Researcher: The target is a PPPDE domain-containing protein from Leishmaniinae, possibly a single domain of it: MSLSQSGTATLPASQSEGDGLSDTYATSTGADSEALQPNAVFVNVYDVINFNSLFWSIGFGVHHAGIQVYGKEYQYGGCDEGSGIGVVEPLHALPHTFREQFYLGQTELSALAVQELVANLRQCDTWLGSKYHLVKHNCVHFARALCEALLPPARRVAQMRTAPPFIYKSAYTEEVEVDGQRYTVPVLIPPHVDRLGNYAAAYLPDWALVKLDSSCQPSLPDIA

The starting minibinder is: GLIPLLIVIIIALQQLVKQYRRKGMTDEEIYEEAKSFVAELNKEHKKLSEDDVEIFVGYSLDGIEESRKTGVFDPSKILEEFLAKRQ

The predicted pose of the binder on its target:
């Protein structure tokens, strides 16, 4: 493992500082020094749809998410054949517009172990591009699954005790179990990130969701 | 609200059109299926007139086809064009 000290100002592309919007990113406190490490795990959130250009006053986004670790960003989308898991340059999941980034903690997996993990996931039928579903099996579900593998329950509990509580600004928590004990920890993916899935679930009746579920999914490699 | 509903419908239509093309459906068959899908949703939500349903389907399918050619899917632009037409 390299001992490089990459600057905090480069990771969230200077968004951790130049704004009064620190609440849209992981905090700029002690978490920033840990975020400089190569094994730092981020969720990168993008706007799929430019609602601001449509209504500029509504403030309401539909999002895509990717997971950044060891200088790569992993994402899931629909496609006709093969795995839906892709790799992009961090913060550059084109054509989507980067919106915000959240620091989730440091993985204990090495860079090679992460590469092997992703390679295994790309061979799983679960993440075939044809399995993509707007509500039931979307990019946010993959992001959560990868984060659970990168940051298992024991690691999530451990970092609560040793890191600033930047994640505890959220009211959203969940329970995990470690060695038979239950702990309340912050969720891995902020709930607003899956807003498209939530809207689809709210606005589409069961018959419509079934139509989407029938899927030999089409091949476009975009998010939705 | 109307806007989130219409965006969800455009995105759902994109996914359905992909399925319909994979099944080998013609453009005319795709249009009729898309119209039926939106009309049935509108019966439940009651946000559009019958004329607006046809116009919305037309803009949606045109935009989805353009996105296939360009590789850029922008449902908010599609919705803006539809809403401008309603004025």
């Amino acid at each position: 493992m390299s001992l490089s000290q990459s600057g905090t100002a480069t990771l969230p592309a200077s968004q951790s500082e130049g704004d009064g919007l620190s609440d849209t990113y992981a905090t700029s406190t002690g978490a920033d020094s840990e975020a400089l490490q190569p094994n730092a795990v981020f969720v990168n959130v993008y706007d799929v749809i430019n609602f601001n250009s449509l209504f500029w006053s509504i403030g309401f986004g539909v999002h895509h998410a990717g997971i950044q670790v060891y200088g790569k960003e992993y994402q899931y989308g629909g496609c006709d054949e093969g795995s839906g898991i892709g790799v992009v340059e961090p913060l550059h999941a084109l054509p989507h517009t980067f919106r915000e980034q959240f620091y989730l903690g440091q993985t204990e997996l090495s860079a090679l172990a992460v590469q092997e993990l992703v390679a295994n996931l790309r061979q799983c039928d679960t993440w075939l591009g044809s399995k993509y579903h707007l509500v039931k099996h979307n990019c946010v579900h993959f992001a959560r699954a990868l984060c659970e593998a990168l940051l298992p329950p024991a690691r999530r509990v451990a970092q609560m005790r040793t890191a600033p509580p930047f994640i505890y600004k959220s009211a959203y928590t969940e329970e995990v179990e470690v060695d038979g004990q239950r702990y309340t920890v912050p969720v891995l993916i902020p709930p607003h990130v899956d807003r498209l899935g939530n809207y689809a679930a709210a606005y589409l009746p069961d018959w419509a969701l079934v139509k989407l579920d029938s899927s030999c999914q089409p091949s476009l490699p975009d998010i939705a | 609200g109307l806007i989130p509903l219409l965006i969800v419908i455009i995105i759902a239509l994109q996914q359905l059109v992909k399925q319909y093309r994979r099944k080998g459906m013609t453009d005319e068959e795709i249009y009729e299926e898309a119209k039926s899908f939106v009309a049935e949703l509108n019966k439940e939500h009651k946000k559009l007139s019958e004329d607006d349903v046809e116009i919305f389907v037309g803009y949606s399918l045109d935009g989805i086809e353009e996105s296939r050619k360009t590789g850029v899917f922008d449902p908010s632009k599609i919705l803006e064009e539809f809403l401008a037409k309603r004025q």

Modeller: Every structure and every effect on binding here is a computed prediction, not a measurement.

Researcher: The first trial changes the binder's glutamine 15 to phenylalanine and arginine 22 to valine. Gln15 grazes the target's Tyr132 and Leu212, while Arg22 forms a salt bridge with its Asp80. What happens?

Modeller: Predicted affinity decreases sharply, and the binder has no reliable placement. Valine cannot form the salt bridge, and phenylalanine may be too bulky, but either mutation could be responsible. The starting design remains the current lead.

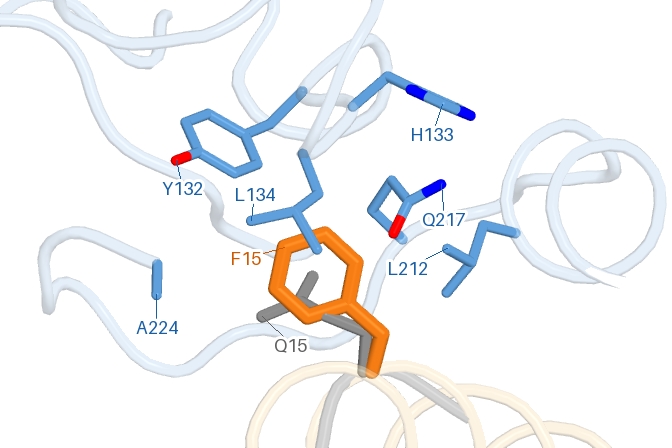
Glutamine 15 to phenylalanine, overlaid on the earlier pose near target Tyr132 and Leu212, with the old side chain gray, the new one orange and target residues blue. Dashes in these pictures mark polar contacts in a single prediction; a bond that most other predictions lack is treated as absent in the text.

Researcher: What about glycine 1 to threonine with histidine 45 to phenylalanine? Both original residues hydrogen-bond to the target's Tyr203, Gly1 through its own backbone and His45 to the tyrosine's backbone.

Modeller: That ranks lower, so neither is kept. Thr1 only brushes Tyr203, and Phe45 makes no stable contact. Phenylalanine lacks histidine's ring nitrogens, so losing that polar anchor may contribute.

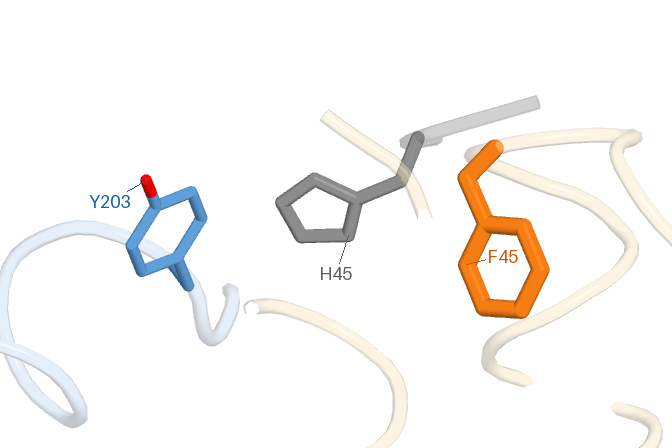
Histidine 45 to phenylalanine, with target Tyr203.

Researcher: In the binder's first helix, isoleucine 3 to serine and alanine 12 to threonine? Ile3 rests on target Phe55, and Ala12 on Leu212.

Modeller: The pair is predicted to impair binding and is dropped. Thr12 still meets Leu212, but Ser3 loses contact, and Gly1 loses its hydrogen bond. Serine is probably too small and polar to cover an aromatic ring.

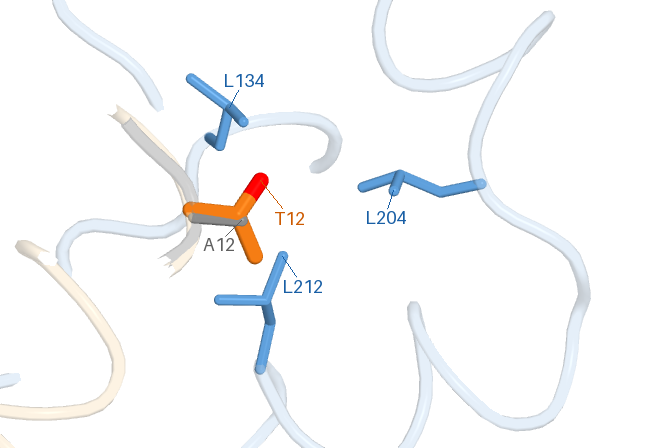
Alanine 12 to threonine, with target Leu134, Leu204 and Leu212.

Researcher: And glutamine 14 to arginine with glutamate 44 to aspartate? Gln14 has no consistent partner; Glu44, in the second helix, lies against target Pro205 and hydrogen-bonds to Trp207.

Modeller: A predicted loss, leaving the lead unchanged. Arg14 finds no partner either, and Asp44 hardly reaches Pro205 or Trp207. Aspartate keeps the charge but is one carbon shorter, which suggests that reach matters here.

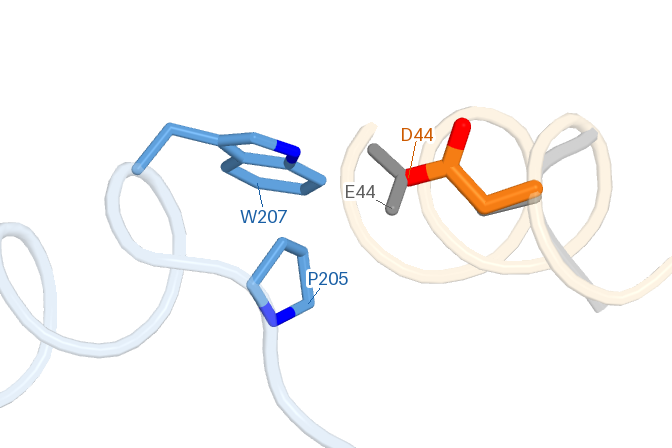
Glutamate 44 to aspartate, with target Pro205 and Trp207.

Researcher: How do lysine 18 to glutamate and glutamate 40 to alanine fare? Lys18 skims the target's Asp222, and Glu40 leans on its Trp207.

Modeller: Predicted affinity decreases, so both are discarded. Ala40 retains the Trp207 contact, but Glu18 sits near target Asp80, where like charges probably repel. Elsewhere, the binder's Ser76 gains contact with Ile49, and its Ile11 leaves Leu196.

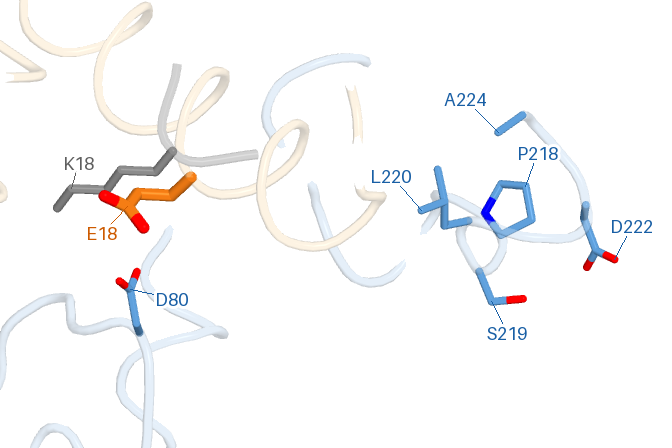
Lysine 18 to glutamate, with target residues including Asp80 and Asp222.

Researcher: Suppose we change phenylalanine 37 to isoleucine and glutamate 80 to phenylalanine. Phe37 contacts target Trp207, Ala208 and Lys211; Glu80, in the binder's fourth helix, hydrogen-bonds to Ser53.

Modeller: This variant ranks lower and is set aside. Ile37 loses Ala208, and Phe80 has no lasting contact. A new salt bridge from binder Glu33 to Lys211 apparently cannot make up for the reduced packing and missing hydrogen bond.

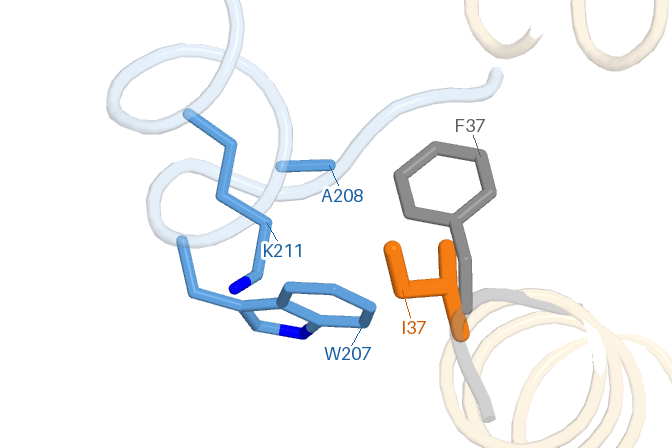
Phenylalanine 37 to isoleucine, with target Trp207, Ala208 and Lys211.

Researcher: What if lysine 18 to glutamate comes with leucine 83 to asparagine? Lys18 lightly touches target Asp222, as Leu83 does Phe55.

Modeller: The predicted loss is large, with no dependable pose, and the lead stands. Both variants carrying Glu18 fall behind, consistent with an acid being unwelcome there. Asn83 also removes a hydrophobic side chain, though the contacts cannot separate these effects.

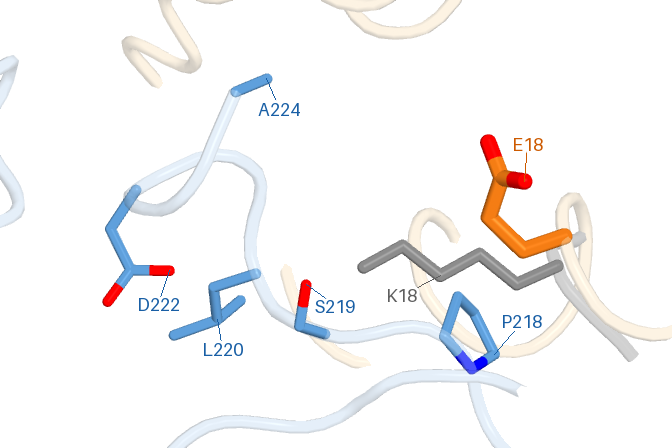
Lysine 18 to glutamate, with target Pro218, Ser219, Leu220, Asp222 and Ala224.

Researcher: Take glycine 1 to arginine and isoleucine 3 to valine. The originals supply the backbone hydrogen bond to target Tyr203 and the packing against Phe55.

Modeller: Predicted affinity is about the same, so the lead stays. The pose shifts, with Arg1 just grazing Tyr203 and Val3 still on Phe55. The Gly1 bond seems dispensable, and a smaller hydrophobic residue appears adequate at position 3.

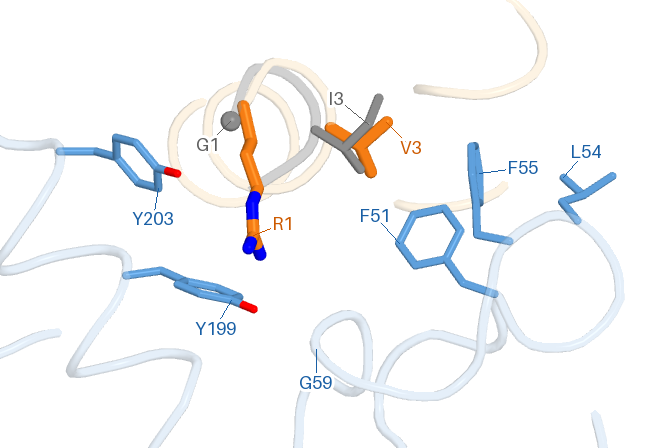
Glycine 1 to arginine and isoleucine 3 to valine, with target residues including Phe55 and Tyr203.

Researcher: What about lysine 18 to arginine and glutamate 80 to lysine? Lys18 has its faint contact with target Asp222, and Glu80 its hydrogen bond to Ser53.

Modeller: Predicted affinity increases greatly, and this becomes the current lead. In a shifted pose, Arg18 lies along the target's Gly78, Cys79 and Asp80, while Lys80 hydrogen-bonds to the Asn50 backbone and packs against Phe51. The binder's Ile3 also reaches Phe51, and its Gln15 bonds to the backbones of Tyr132 and Leu134. Meanwhile, Arg22 gives up its salt bridge and Pro4 leaves Phe60. Arginine's broad, positive end plausibly suits that acidic loop, but the gain belongs to the pair.

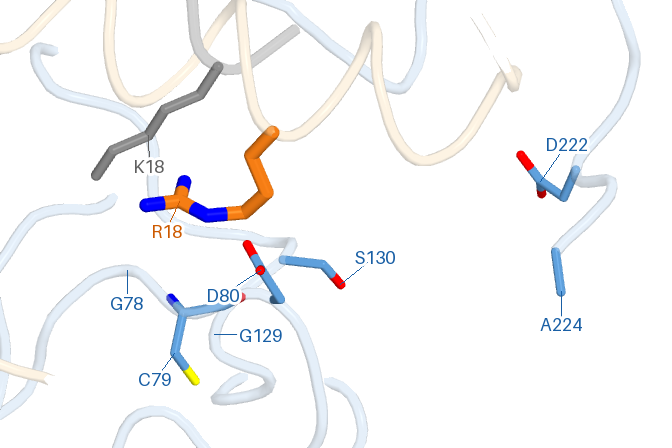
Lysine 18 to arginine, with target residues including Gly78, Cys79 and Asp80.

Researcher: On that lead, leucine 5 to arginine and glutamine 15 to isoleucine? Leu5 sits against target Tyr203. Gln15 contacts Leu212 and hydrogen-bonds to the backbones of Tyr132, Leu134 and Leu212.

Modeller: It ranks far lower and is not kept. The binder adopts a different pose, where Arg5 packs against Tyr203 and bonds to its backbone. Ile15 still touches Leu212, but its side chain cannot hydrogen-bond. Together with the phenylalanine trial, this hints that position 15 needs a polar group.

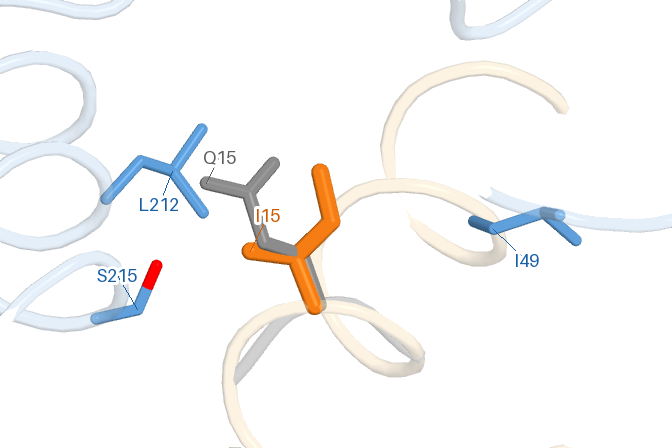
Glutamine 15 to isoleucine, with the old binder overlaid on the new pose beside target Ile49, Leu212 and Ser215.

Researcher: How about proline 4 to isoleucine and leucine 41 to isoleucine? Pro4 meets target Tyr199 and Tyr203, and Leu41 meets Leu204, Pro205 and Trp207.

Modeller: These are predicted to improve binding, and both join the current lead. Ile4 keeps the tyrosines and adds Phe60. Ile41 holds Pro205 and Trp207 but loses Leu204, and Gln15 loses its bond to Tyr132. Fuller packing in the aromatic patch may explain the gain, although neither mutation is tested alone.

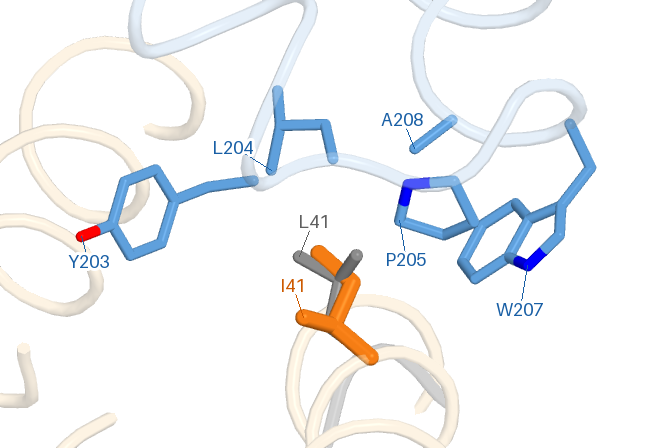
Leucine 41 to isoleucine, with target residues including Leu204, Pro205 and Trp207.

Researcher: And valine 72 to isoleucine with serine 76 to glutamine? Val72, in a binder loop, touches target Pro95; Ser76 now hydrogen-bonds to Asn50's backbone and side chain.

Modeller: The result is a predicted loss, so the lead holds. Ile72 stays on Pro95. Gln76 packs against Ile49 and Asn50 and keeps the backbone bond, but loses the side-chain one. Compact serine may fit this loop more closely.

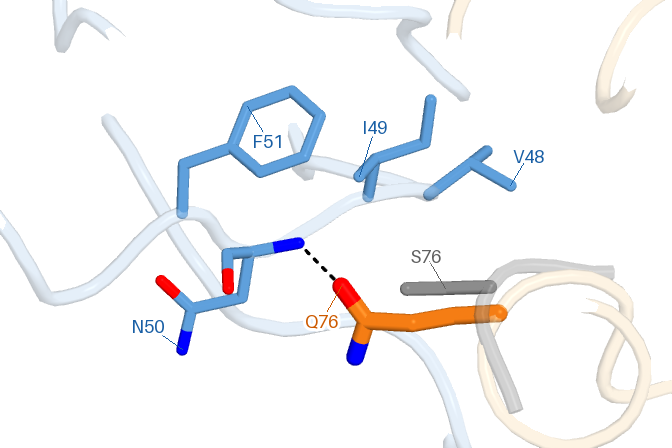
Serine 76 to glutamine, with target Val48, Ile49, Asn50 and Phe51.

Researcher: Consider histidine 45 to tyrosine and lysine 80 to glutamate. His45 packs against target Tyr203 and bonds to its backbone; Lys80 bonds to the Asn50 backbone and rests on Phe51.

Modeller: Predicted affinity decreases, and neither is retained. Tyr45 keeps the hydrogen bond but loses the packing. Glu80 touches Phe51 and Asn52, bonding to the Asn52 backbone instead. Lysine can donate to a backbone carbonyl whereas glutamate cannot, which may matter, though Tyr45 could also be the cause.

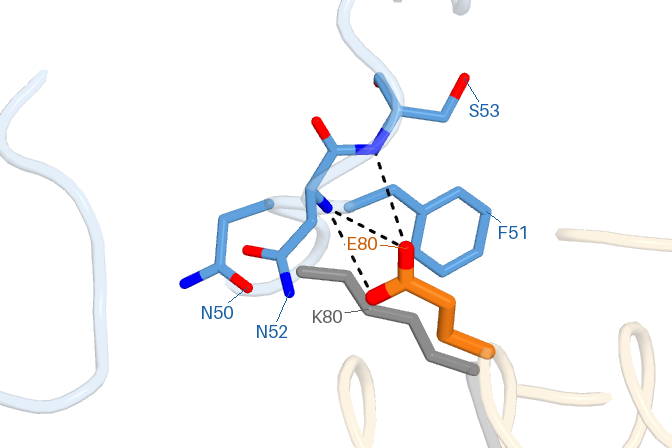
Lysine 80 to glutamate, with target Asn50, Phe51, Asn52 and Ser53.

Researcher: What comes of arginine 22 to lysine and isoleucine 41 to glutamine? Arg22 now contacts target Ser130, and Ile41 covers Pro205 and Trp207.

Modeller: Binding is predicted to be severely impaired, with no trustworthy pose, so the lead is unchanged. A polar amide probably suits that hydrophobic surface poorly. Still, both trials replacing Arg22 fall far behind, so its loss may count too.

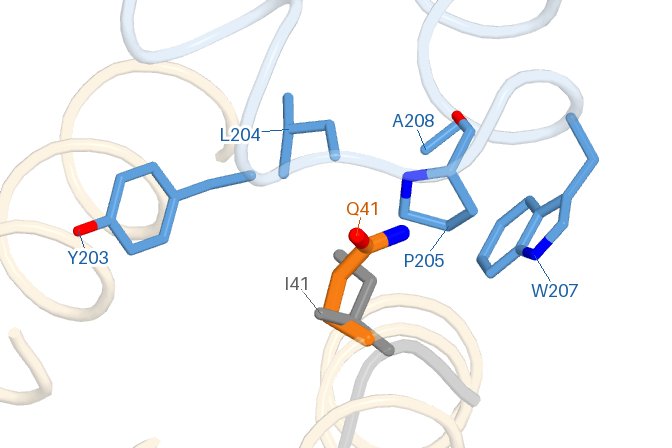
Isoleucine 41 to glutamine, overlaid on the earlier pose near target Pro205 and Trp207.

Researcher: And isoleucine 41 to valine with phenylalanine 73 to arginine? Ile41 has those same contacts, while Phe73 brushes target Pro95 and His96.

Modeller: That ranks much lower and is dropped. Val41 contacts Leu204, Pro205 and Trp207, and Arg73 hydrogen-bonds to the Gly78 backbone, so the contacts do not explain the loss. Phe73 might support the binder's own fold, but that is conjecture.

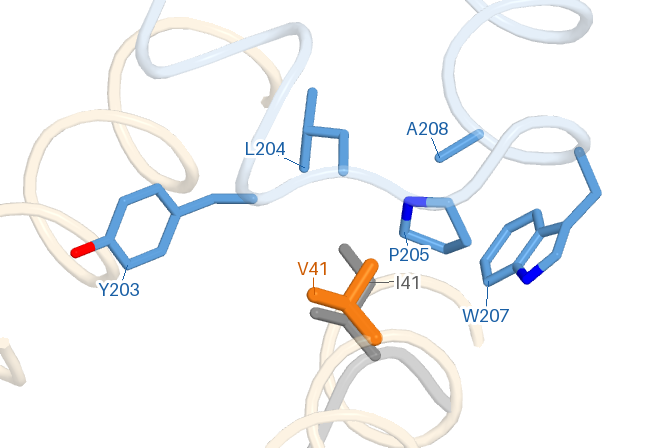
Isoleucine 41 to valine, with target residues including Leu204, Pro205 and Trp207.

Researcher: What about glycine 1 to serine and isoleucine 7 to valine? Gly1 bonds to target Tyr203, and Ile7 sits against Ile49 and Val62.

Modeller: Predicted affinity is essentially unchanged, and the lead stays. Ser1 only skims Tyr203, Val7 keeps Ile49 but loses Val62, and binder Arg22 leaves Ser130. Those lost contacts apparently contribute little.

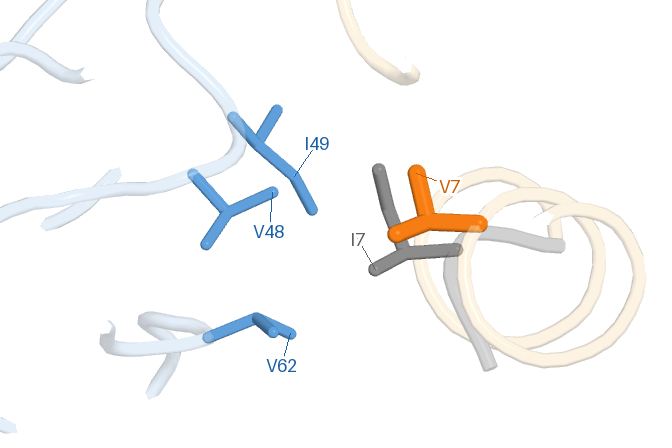
Isoleucine 7 to valine, with target Val48, Ile49 and Val62.

Researcher: Which design is best overall?

Modeller: The one carrying proline 4 to isoleucine, lysine 18 to arginine, leucine 41 to isoleucine and glutamate 80 to lysine. It ranks far higher than the start, with a confidently predicted interface: GLIILLIVIIIALQQLVRQYRRKGMTDEEIYEEAKSFVAEINKEHKKLSEDDVEIFVGYSLDGIEESRKTGVFDPSKILKEFLAKRQ

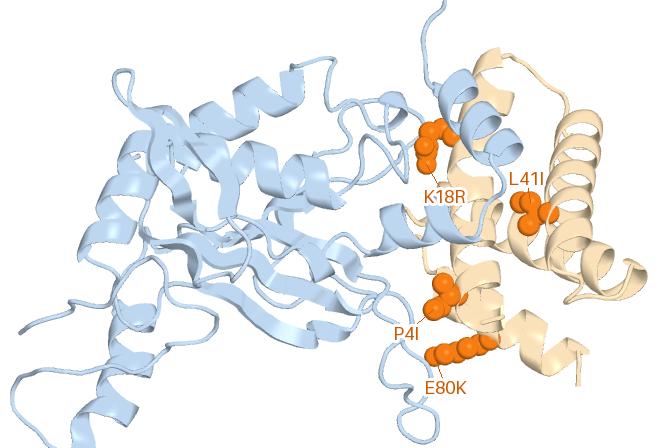
The final complex, with the target pale blue, the binder pale orange and side chains that differ from the start as orange spheres.

Researcher: So what does this target want from a binder?

Modeller: The predictions favor a hydrophobic face on the first helix: positions 3, 4, 7, 8, 11 and 12 cover target residues including Ile49, Phe51, Phe60, Leu134, Tyr199, Tyr203 and Leu212. On the second helix, they favor Phe37 and isoleucine or leucine at 41 against the Pro205 to Lys211 stretch.

Around that core, they favor specific polar side chains: Gln15 and His45 bonding to target backbone, Ser76 and Lys80 at Asn50, Arg18 beside the target's Asp80, and a long glutamate at 44. Position 1 appears tolerant, and valine seems acceptable at 3 or 7.

They disfavor an acid at 18, hydrophobic residues at 15, polar residues at 3 or 41, and replacing Arg22 or Phe73. Because every trial pairs mutations, these preferences for individual positions remain inferences.